# Fitting a minibinder to a Halomarina CBS domain protein

The starting design was an 86-residue helical minibinder that set its first and third helices against a CBS domain-containing protein from Halomarina.

Target: MALGELTSGAVVSVSPSTPVPTLAERMLAENVRCVVVTEQSRPVGVVTDRELALSLTDAFDVTALDAADLMDEAFAVVHTDACVRDVLQSMHRTASRRATVVDDARRLVGVVTLDQLVATVSRELVETIRAVGPPTQ

Starting binder: PSEEEEEEEELRQIWEEIVEGLEEIEKLGESEDFDERETLELAYDKMEKVVELAKKAGLDEDFLEILQDMLDELKQIIEEYEEEEN

Modelled complex:
Amino acid sequence: MALGELTSGAVVSVSPSTPVPTLAERMLAENVRCVVVTEQSRPVGVVTDRELALSLTDAFDVTALDAADLMDEAFAVVHTDACVRDVLQSMHRTASRRATVVDDARRLVGVVTLDQLVATVSRELVETIRAVGPPTQ
Amino acid sequence: PSEEEEEEEELRQIWEEIVEGLEEIEKLGESEDFDERETLELAYDKMEKVVELAKKAGLDEDFLEILQDMLDELKQIIEEYEEEEN
């Protein structure tokens, strides 16, 4: 079944050494809830607004921390050729609402979120159903 | 009307309900409120109804599996909200 594009939009990425205050400024400026941490364009972790908020409630000095200190290394990863079921399974296994998308060289191409998947799959299914049509006669 | 004509009309109505349900779910996925528990629960409830209707209409198993996988992921997220509130 053809379900349309699995990736969308610009993705925000930072280096592992990006200081946490700079990371927070990027999330606010770009209006994103998630930032991918990359080395040479390859994902090595993800920082969400939840992880950032938790770092602020700890006794740690957040100005001494960087993205590598906060990132989740067990993030969902899928290839650009992945099907919808592969993406959903990856999100399920990692308890994540998003998956990073990589190419054959494992370079970051994009991010797919559960809400984007719900919207896109629903639209593609409607188009498929309407192309087949209701039973006639 | 013949029995065949009544069955065709009923099946056509089920197809229309499936399409309408999916269009509503699409709009929920596009909303800025999708991360909110109430919006996720609404998406779950509508998806569950769509799955039920799709089974009645005999839609292809590949469609049903995708819908079921999405339903399962929505359920998992909703359960996580319940755990965080406790």
């Amino acid at each position: 079944m053809a379900l349309g594009e699995l990736t969308s939009g610009a993705v925000v990425s930072v280096s592992p050494s990006t200081p946490v205050p700079t990371l927070a400024e990027r999330m606010l400026a770009e209006n994103v809830r998630c930032v991918v941490v990359t080395e040479q364009s390859r994902p090595v972790g993800v920082v969400t607004d939840r992880e950032l908020a938790l770092s602020l409630t700890d006794a740690f000095d957040v100005t001494a921390l960087d993205a590598a200190d906060l990132m989740d290394e067990a993030f969902a990863v899928v290839h650009t050729d992945a099907c919808v079921r592969d993406v959903l399974q990856s999100m399920h296994r990692t308890a994540s609402r998003r998956a990073t998308v990589v190419d054959d060289a494992r370079r970051l191409v994009g991010v797919v979120t559960l809400d984007q998947l719900v919207a896109t799959v629903s639209r593609e299914l409607v188009e498929t159903i309407r192309a087949v049509g209701p039973p006639t006669q | 009307p013949s029995e065949e004509e009544e069955e065709e009309e009923e099946l056509r109505q089920i197809w229309e309900e499936i399409v309408e349900g999916l269009e509503e779910i699409e709009k929920l996925g596009e909303s800025e409120d999708f991360d909110e528990r109430e919006t996720l629960e609404l998406a779950y409830d509508k998806m569950e109804k769509v799955v039920e209707l799709a089974k009645k209409a005999g839609l292809d198993e590949d469609f049903l599996e995708i819908l079921q996988d999405m339903l399962d992921e929505l359920k998992q997220i909703i359960e996580e909200y319940e755990e965080e509130e406790n």

Nonpolar side chains from both helices covered the target's helical surface, while acidic ones met the arginines around it. All structures and binding effects here, however plausible, were computed rather than measured. Each mutant was built on the current lead, initially this design. Replacements always refer to the binder.

## 1. Positions 15, 30 and 77

The first mutant combined W to F at position 15, E to D at 30 and I to E at 77. W15 had covered target I129 and V132 through P135, E30 had grazed target A119 and R123, and I77 had rested on target R97.

These replacements were predicted to disfavor binding. No reliable pose emerged, though phenylalanine's smaller ring might have covered less of the target's proline-rich tail.

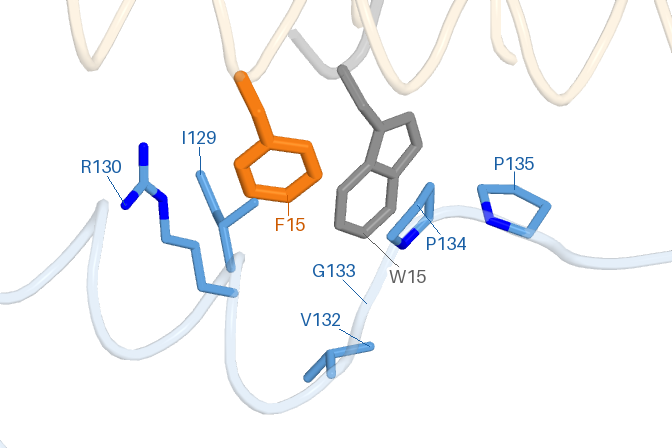
W to F at 15, overlaid on the earlier pose near target I129 and P135, with the old side chain gray, the new orange and target residues blue. Only one of the repeated predictions is pictured each time, with dashes for its possible hydrogen bonds; the discussion ignores those that don't recur across predictions.

## 2. Positions 19, 34, 74 and 77

Next came V to S at position 19, F to Y at 34, L to N at 74 and I to R at 77. On the target, V19 had touched V126, F34 had covered L114, D115 and V118, L74 had brushed L114, and I77 had met R97.

The current lead was the better predicted binder by far. The mutant's placement was uncertain, but every replacement added polarity, and arginine might have repelled target R97.

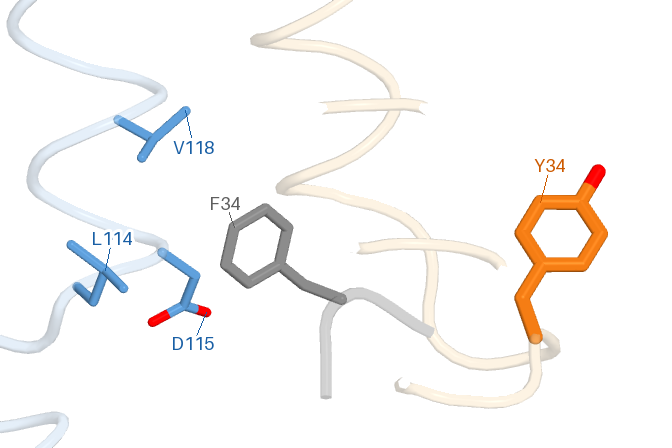
F to Y at 34, overlaid on the earlier pose beside target L114, D115 and V118.

## 3. Positions 8, 26, 81 and 84

This mutant carried E to P at position 8, E to D at 26, Y to K at 81 and E to K at 84. E8 and Y81 had hydrogen-bonded to target Q137 and R97, respectively; E26 and E84 had formed salt bridges with target R123 and R50.

The modelled complex appeared far less stable and had no dependable pose. Lysines facing arginines and a proline within helix 1 were both plausible liabilities.

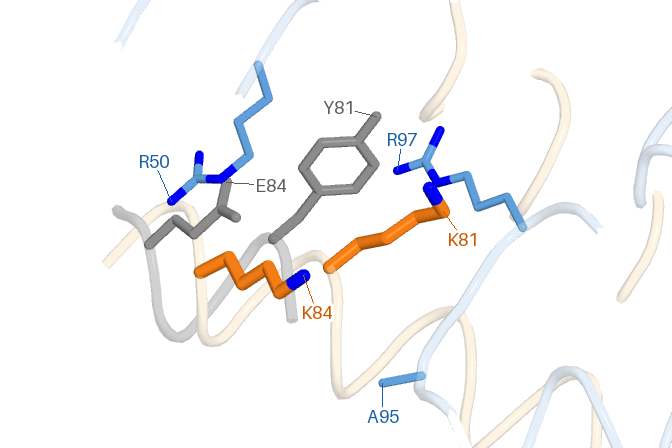
Y to K at 81 and E to K at 84, overlaid on the earlier pose near target R50 and R97.

## 4. Positions 8, 19 and 73

The replacements were E to Q at position 8, V to A at 19 and E to M at 73. E8 had met target Q137 and V19 target V126, while E73 had lain against target M91, H92 and L114, hydrogen-bonding to the histidine.

Together they were predicted to strongly disfavor binding. Without a trustworthy pose, contacts could not explain why.

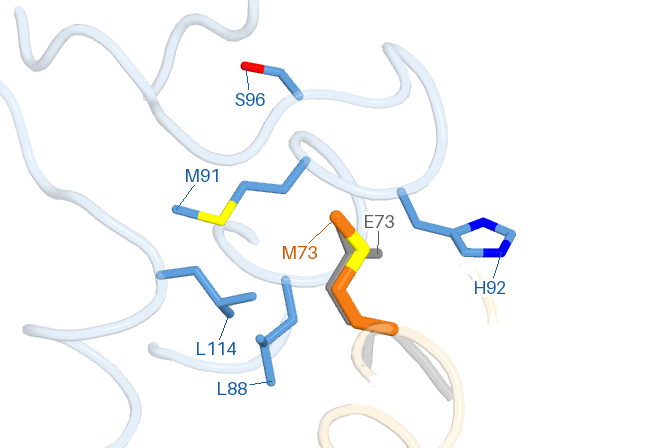
E to M at 73, near target M91, H92 and L114.

## 5. Positions 63, 66 and 73

Helix 3 received F to H at position 63, I to V at 66 and E to M at 73. F63 had touched target L125 and T128, I66 target M1 and R85, and E73 target M91, H92 and L114.

The mutant was much the better predicted binder and became the current lead, carrying all three forward. H63 met target L125 and P135, V66 added target V121, and M73 kept its neighbors without the hydrogen bond. Nearby, binder D60 gained a backbone hydrogen bond to target P135. Methionine plausibly suited its largely nonpolar surroundings, but it had also appeared in mutant 4, so the credit stayed with the combination.

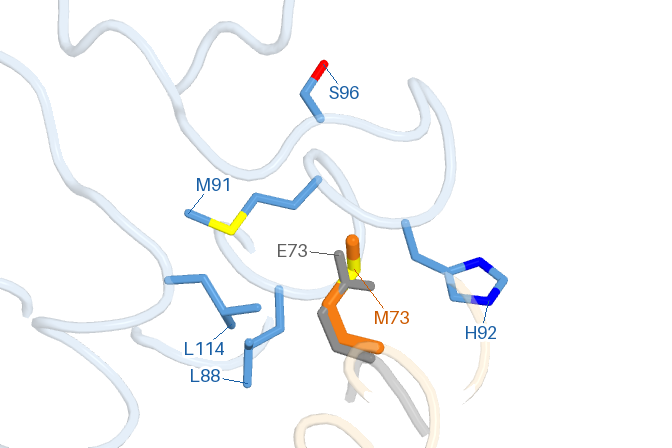
E to M at 73, among target L88, M91, H92 and L114.

## 6. Positions 29, 35, 63 and 66

Here the replacements were G to A at position 29, D to Y at 35, H to K at 63 and V to I at 66. On the target, G29 had skimmed D115, V118 and A119, and D35 had paired with R33 and R97. H63 had touched target L125 and P135, and V66 target M1, R85 and V121.

The modelled complex appeared about as stable as the current lead's, and the lead stayed. A29 met target V118 and A119, Y35 hydrogen-bonded to target D115, and K63 and I66 kept most existing contacts. Binder F34 lost target L114 and V118, so gains and losses may have cancelled.

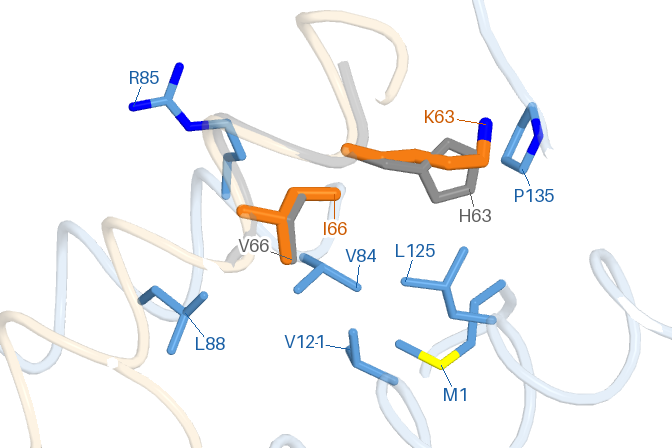
V to I at 66 and H to K at 63, near target R85, V121, L125 and P135.

## 7. Positions 19, 69 and 74

This mutant combined V to S at position 19, D to N at 69 and L to M at 74. V19 had touched target V126 and I129, D69 had paired with target R85 beside L88, and L74 had grazed target L114.

The replacements strongly disfavored predicted binding. In a different pose, M74 reached target V118 and V121, but S19 made no lasting contact and neutral N69 hardly met target R85. Losing nonpolar contact and a salt bridge together may have unseated the binder.

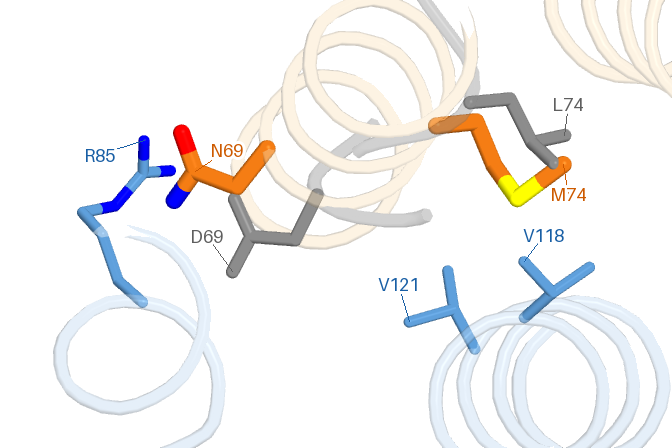
D to N at 69 and L to M at 74 near target R85, V118 and V121, with the old binder overlaid on the new pose.

## 8. Positions 29, 32 and 73

Next were G to K at position 29, E to D at 32 and M to Y at 73. G29 had lain near target D115, V118 and A119, E32 had brushed target R33, and M73 had nestled against target M91, H92 and L114.

Of the two, the current lead was predicted to bind far better. No convincing pose emerged; a long lysine or rigid tyrosine might have crowded the interface.

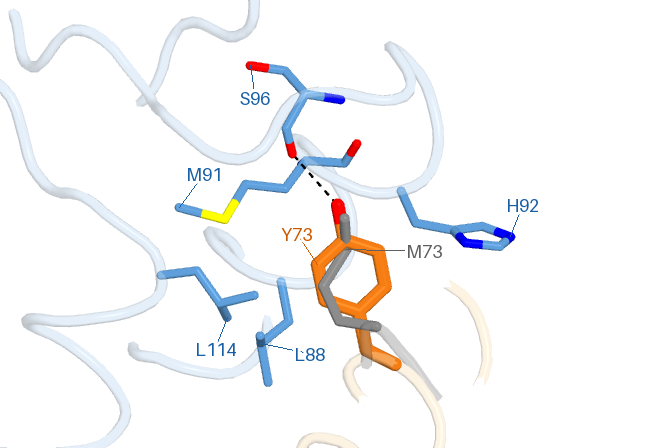
M to Y at 73, near target M91, H92 and L114.

## 9. Positions 19, 76 and 84

The mutant carried V to N at position 19, Q to N at 76 and E to D at 84. V19 had touched target V126 and I129, Q76 had hydrogen-bonded to the backbone of target H92, and E84 had paired with target R50.

Its computed complex appeared much less stable. The pose shifted, N19 and D84 lacked steady partners, and N76 only skimmed target H92. The shorter side chains at 76 and 84 probably lacked reach.

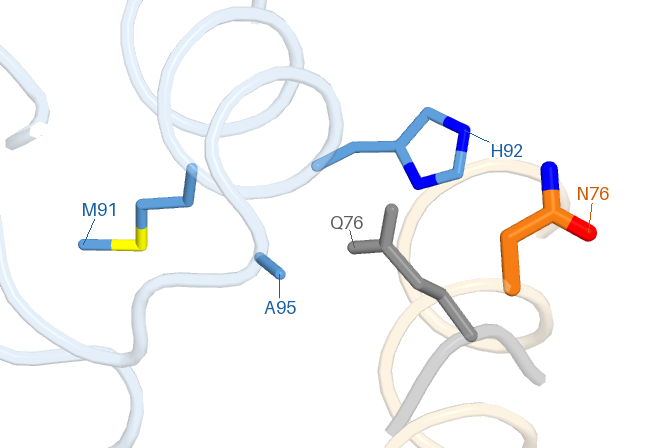
Q to N at 76, beside target H92 and A95.

## 10. Positions 66, 67, 69 and 80

Helix 3 took V to L at position 66, L to Y at 67, D to E at 69 and E to D at 80. On the target, V66 had met M1, R85 and V121, L67 had touched L125, D69 had paired with R85, and E80 had grazed A95.

The set was predicted to heavily disfavor binding. L66 met target V84 and V121, Y67 hydrogen-bonded to target S122, and E69 kept the salt bridge. However, binder L59 and D60 lost target P135, perhaps because the added bulk displaced their loop.

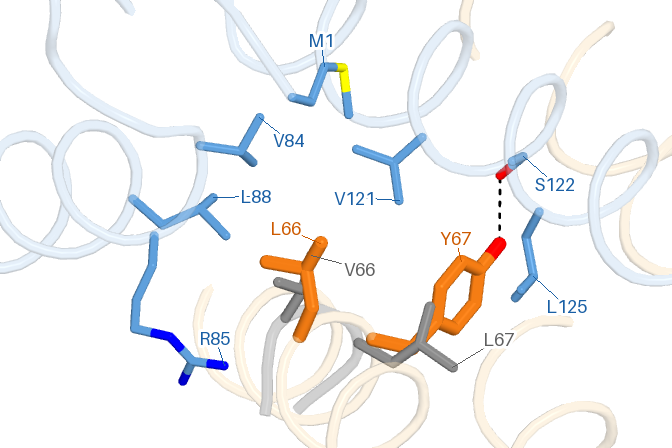
V to L at 66 and L to Y at 67, near target V84, V121, S122 and L125.

## 11. Positions 58, 66 and 77

The replacements were G to H at position 58, V to E at 66 and I to L at 77. G58 had skirted the target's tail, V66 had touched target M1, R85 and V121, and I77 target R97.

The better predicted binder, by a wide margin, was the current lead. The mutant had no credible pose, though burying a charge beside target V121 could have been costly.

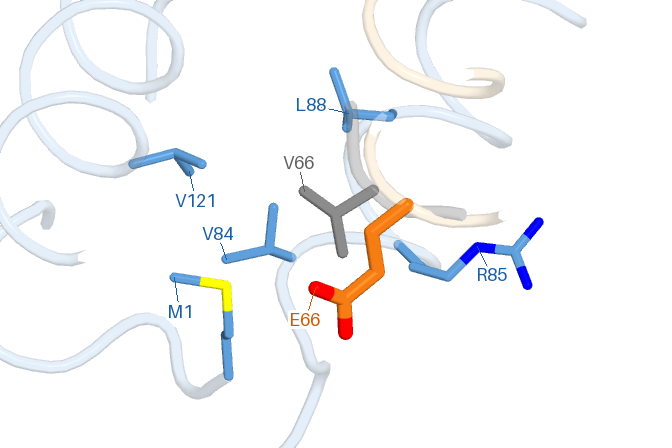
V to E at 66, overlaid on the earlier pose near target R85, L88 and V121.

## 12. Positions 19, 22, 60 and 67

This mutant joined V to H at position 19, L to I at 22, D to H at 60 and L to T at 67. On the target, V19 had met V126 and I129, L22 had spanned S122, L125 and V126, D60 had held P135 through Q137, and L67 had touched L125.

The modelled complex appeared less stable. H19 moved to target T136, I22 slid toward target I129 and R130, and H60 let go. Binder E23 lost its salt bridge with target R130, suggesting that helix 1 had slipped out of register.

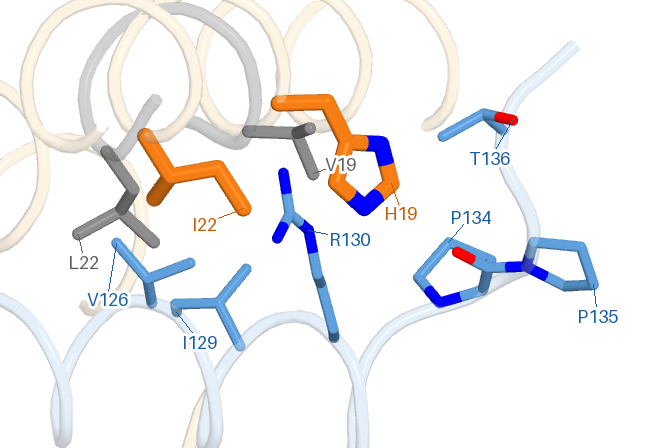
L to I at 22 and V to H at 19 near target V126, I129 and T136, with the old binder overlaid on the new pose.

## 13. Positions 69, 70, 76 and 77

Next came D to Y at position 69, M to V at 70, Q to H at 76 and I to Q at 77. On the target, D69 had paired with R85, M70 had spanned L88, V118 and V121, Q76 had bonded to H92, and I77 had touched R97.

These replacements disfavored predicted binding. Y69 gained a hydrogen bond to target Q89, apparently too little to offset the lost salt bridge, V70 falling short of target V118, and H76 disengaging.

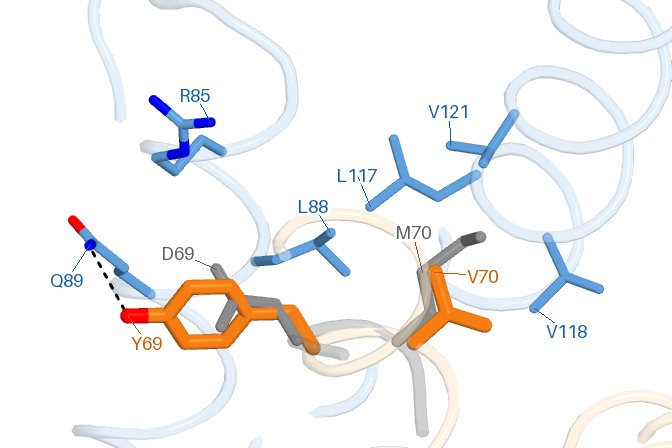
M to V at 70 and D to Y at 69, near target R85, L88, Q89 and V118.

## 14. Positions 22, 34, 57 and 73

The mutant carried L to I at position 22, F to Y at 34, A to S at 57 and M to D at 73. On the target, L22 had covered S122, L125 and V126, and F34 had covered L114, D115 and V118. A57 had grazed target T136, and M73 had met target M91, H92 and L114.

The current lead was predicted to bind much better. The pose was unresolved, but a short, charged aspartate seemed ill-suited to methionine's site.

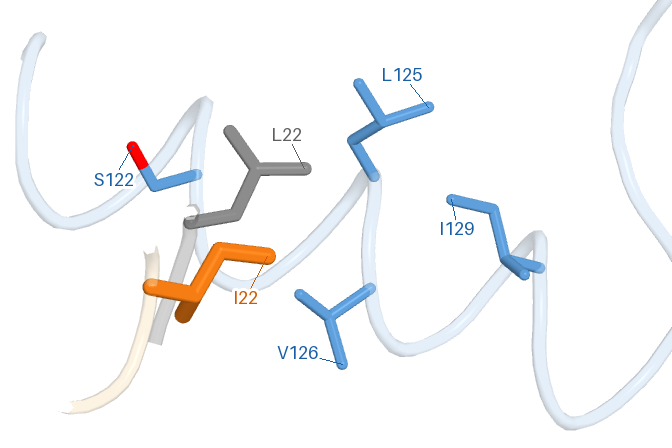
L to I at 22, overlaid on the earlier pose beside target S122, L125 and V126.

## 15. Positions 22, 26, 59 and 84

Here L to I at position 22 accompanied E to D at 26, L to A at 59 and E to N at 84. L22 had lain against the target helix around L125, L59 had touched target P135, and E26 and E84 had paired with target R123 and R50.

The computed complex appeared far less stable, with no settled pose. Shortening one acid and neutralizing another may have weakened both salt bridges.

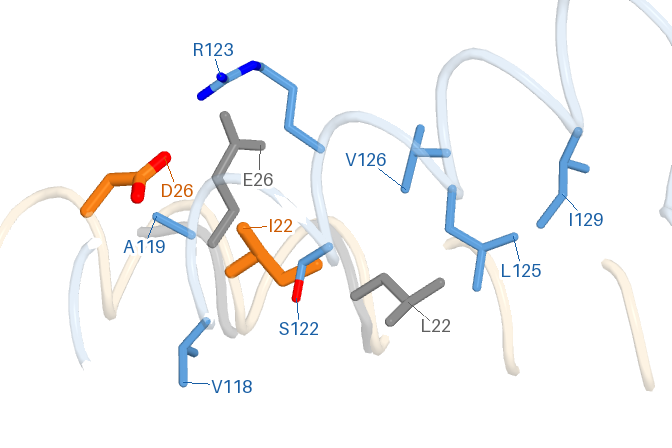
L to I at 22 and E to D at 26, overlaid on the earlier pose near target R123, L125 and V126.

## 16. Positions 59, 65, 80 and 81

The replacements were L to P at position 59, E to A at 65, E to D at 80 and Y to A at 81. On the target, L59 had touched P135, E65 had paired with R85, E80 had brushed A95, and Y81 had hydrogen-bonded to R97.

They were predicted to sharply disfavor binding. Of the four, only A65 kept steady contact, with target R85. Binder D60 also lost target P135 and T136, possibly because proline reshaped the loop.

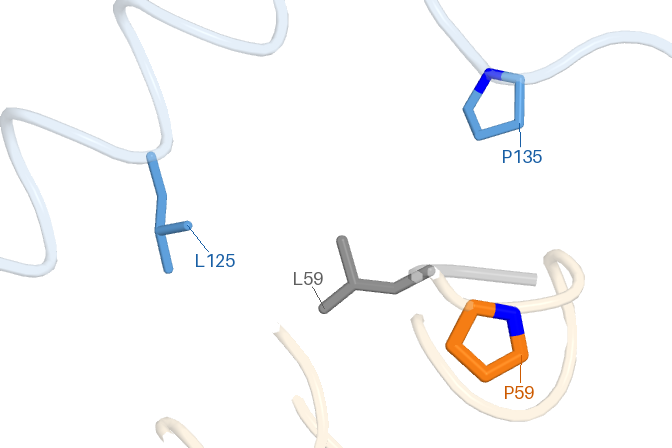
L to P at 59, near target L125 and P135.

## 17. Positions 19, 25, 35 and 65

This mutant combined V to A at position 19, I to V at 25, D to Y at 35 and E to L at 65. On the target, V19 had touched V126 and I129, I25 had grazed V118 and S122, D35 had paired with R33 and R97, and E65 with R85.

The mutant was the better predicted binder, and all four replacements passed into the new lead. Y35 rested on target R97 and hydrogen-bonded to the side chain and backbone of target D115. A19 kept target V126, L65 lay along target R85, and binder E16 gained a salt bridge with target R130. Tyrosine's bonds plausibly helped, although mutant 6 had made them without a net gain.

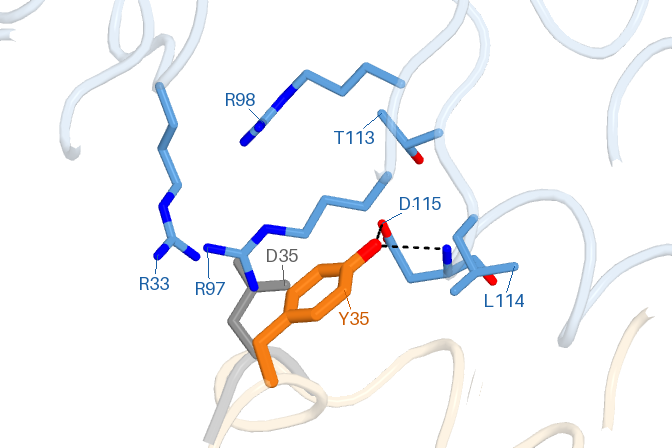
D to Y at 35, near target R33, R97 and D115.

## 18. Positions 60, 69 and 76

The replacements were D to N at position 60, D to E at 69 and Q to P at 76. D60 had held target P135 through Q137, D69 had met target R85 and L88, and Q76 had bonded to target H92.

The modelled complex appeared less stable than the current lead's. E69 kept the salt bridge, but N60 and P76 lost their partners, and binder L59 and H63 left target P135. Releasing the tail and putting proline into helix 3 were both likely costs.

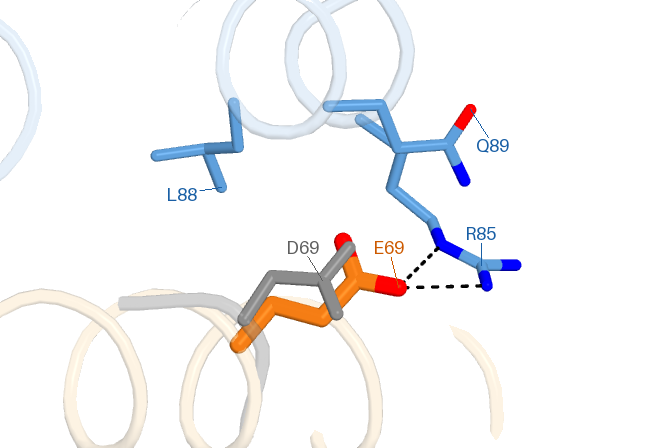
D to E at 69, near target R85 and L88.

## What this target wants

Mutant 17 was the best design overall, with a confidently modelled interface and far better predicted binding than the start.

Final binder: PSEEEEEEEELRQIWEEIAEGLEEVEKLGESEDFYERETLELAYDKMEKVVELAKKAGLDEDHLLVLQDMLDMLKQIIEEYEEEEN

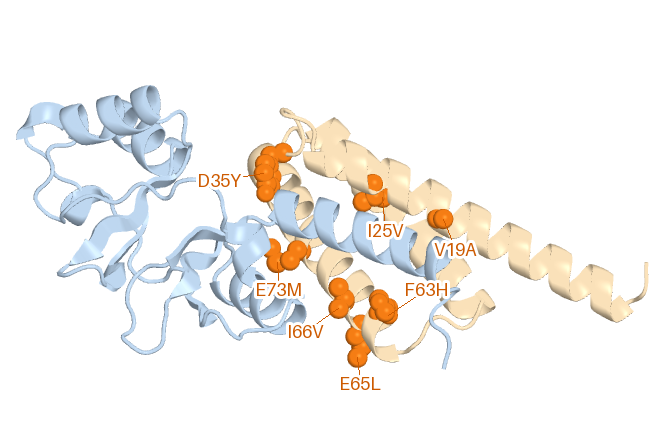
The final complex, with the target pale blue, the binder pale orange and side chains differing from the start as orange spheres.

Because replacements always came in groups, preferences at single positions remained inferences. The predictions favored a nonpolar center: binder W15, L22, F34, L67, M70 and M73 against the target's helices, with alanine or valine at 19 and valine or isoleucine at 66. Around it, they favored acids at binder positions 23, 26 and 69 facing target R130, R123 and R85, glutamine at 76 reaching target H92, and tyrosine at 35 beside target D115. Binder L59, D60 and H63 held the target's tail at P135.

The predictions went against mutants with polar residues at 19, isoleucine at 22, tyrosine at 34, charge at 66 or 77, or added prolines. Above all, they favored preserving the existing fit, since a new hydrogen bond did not rescue designs that loosened the center or released the tail.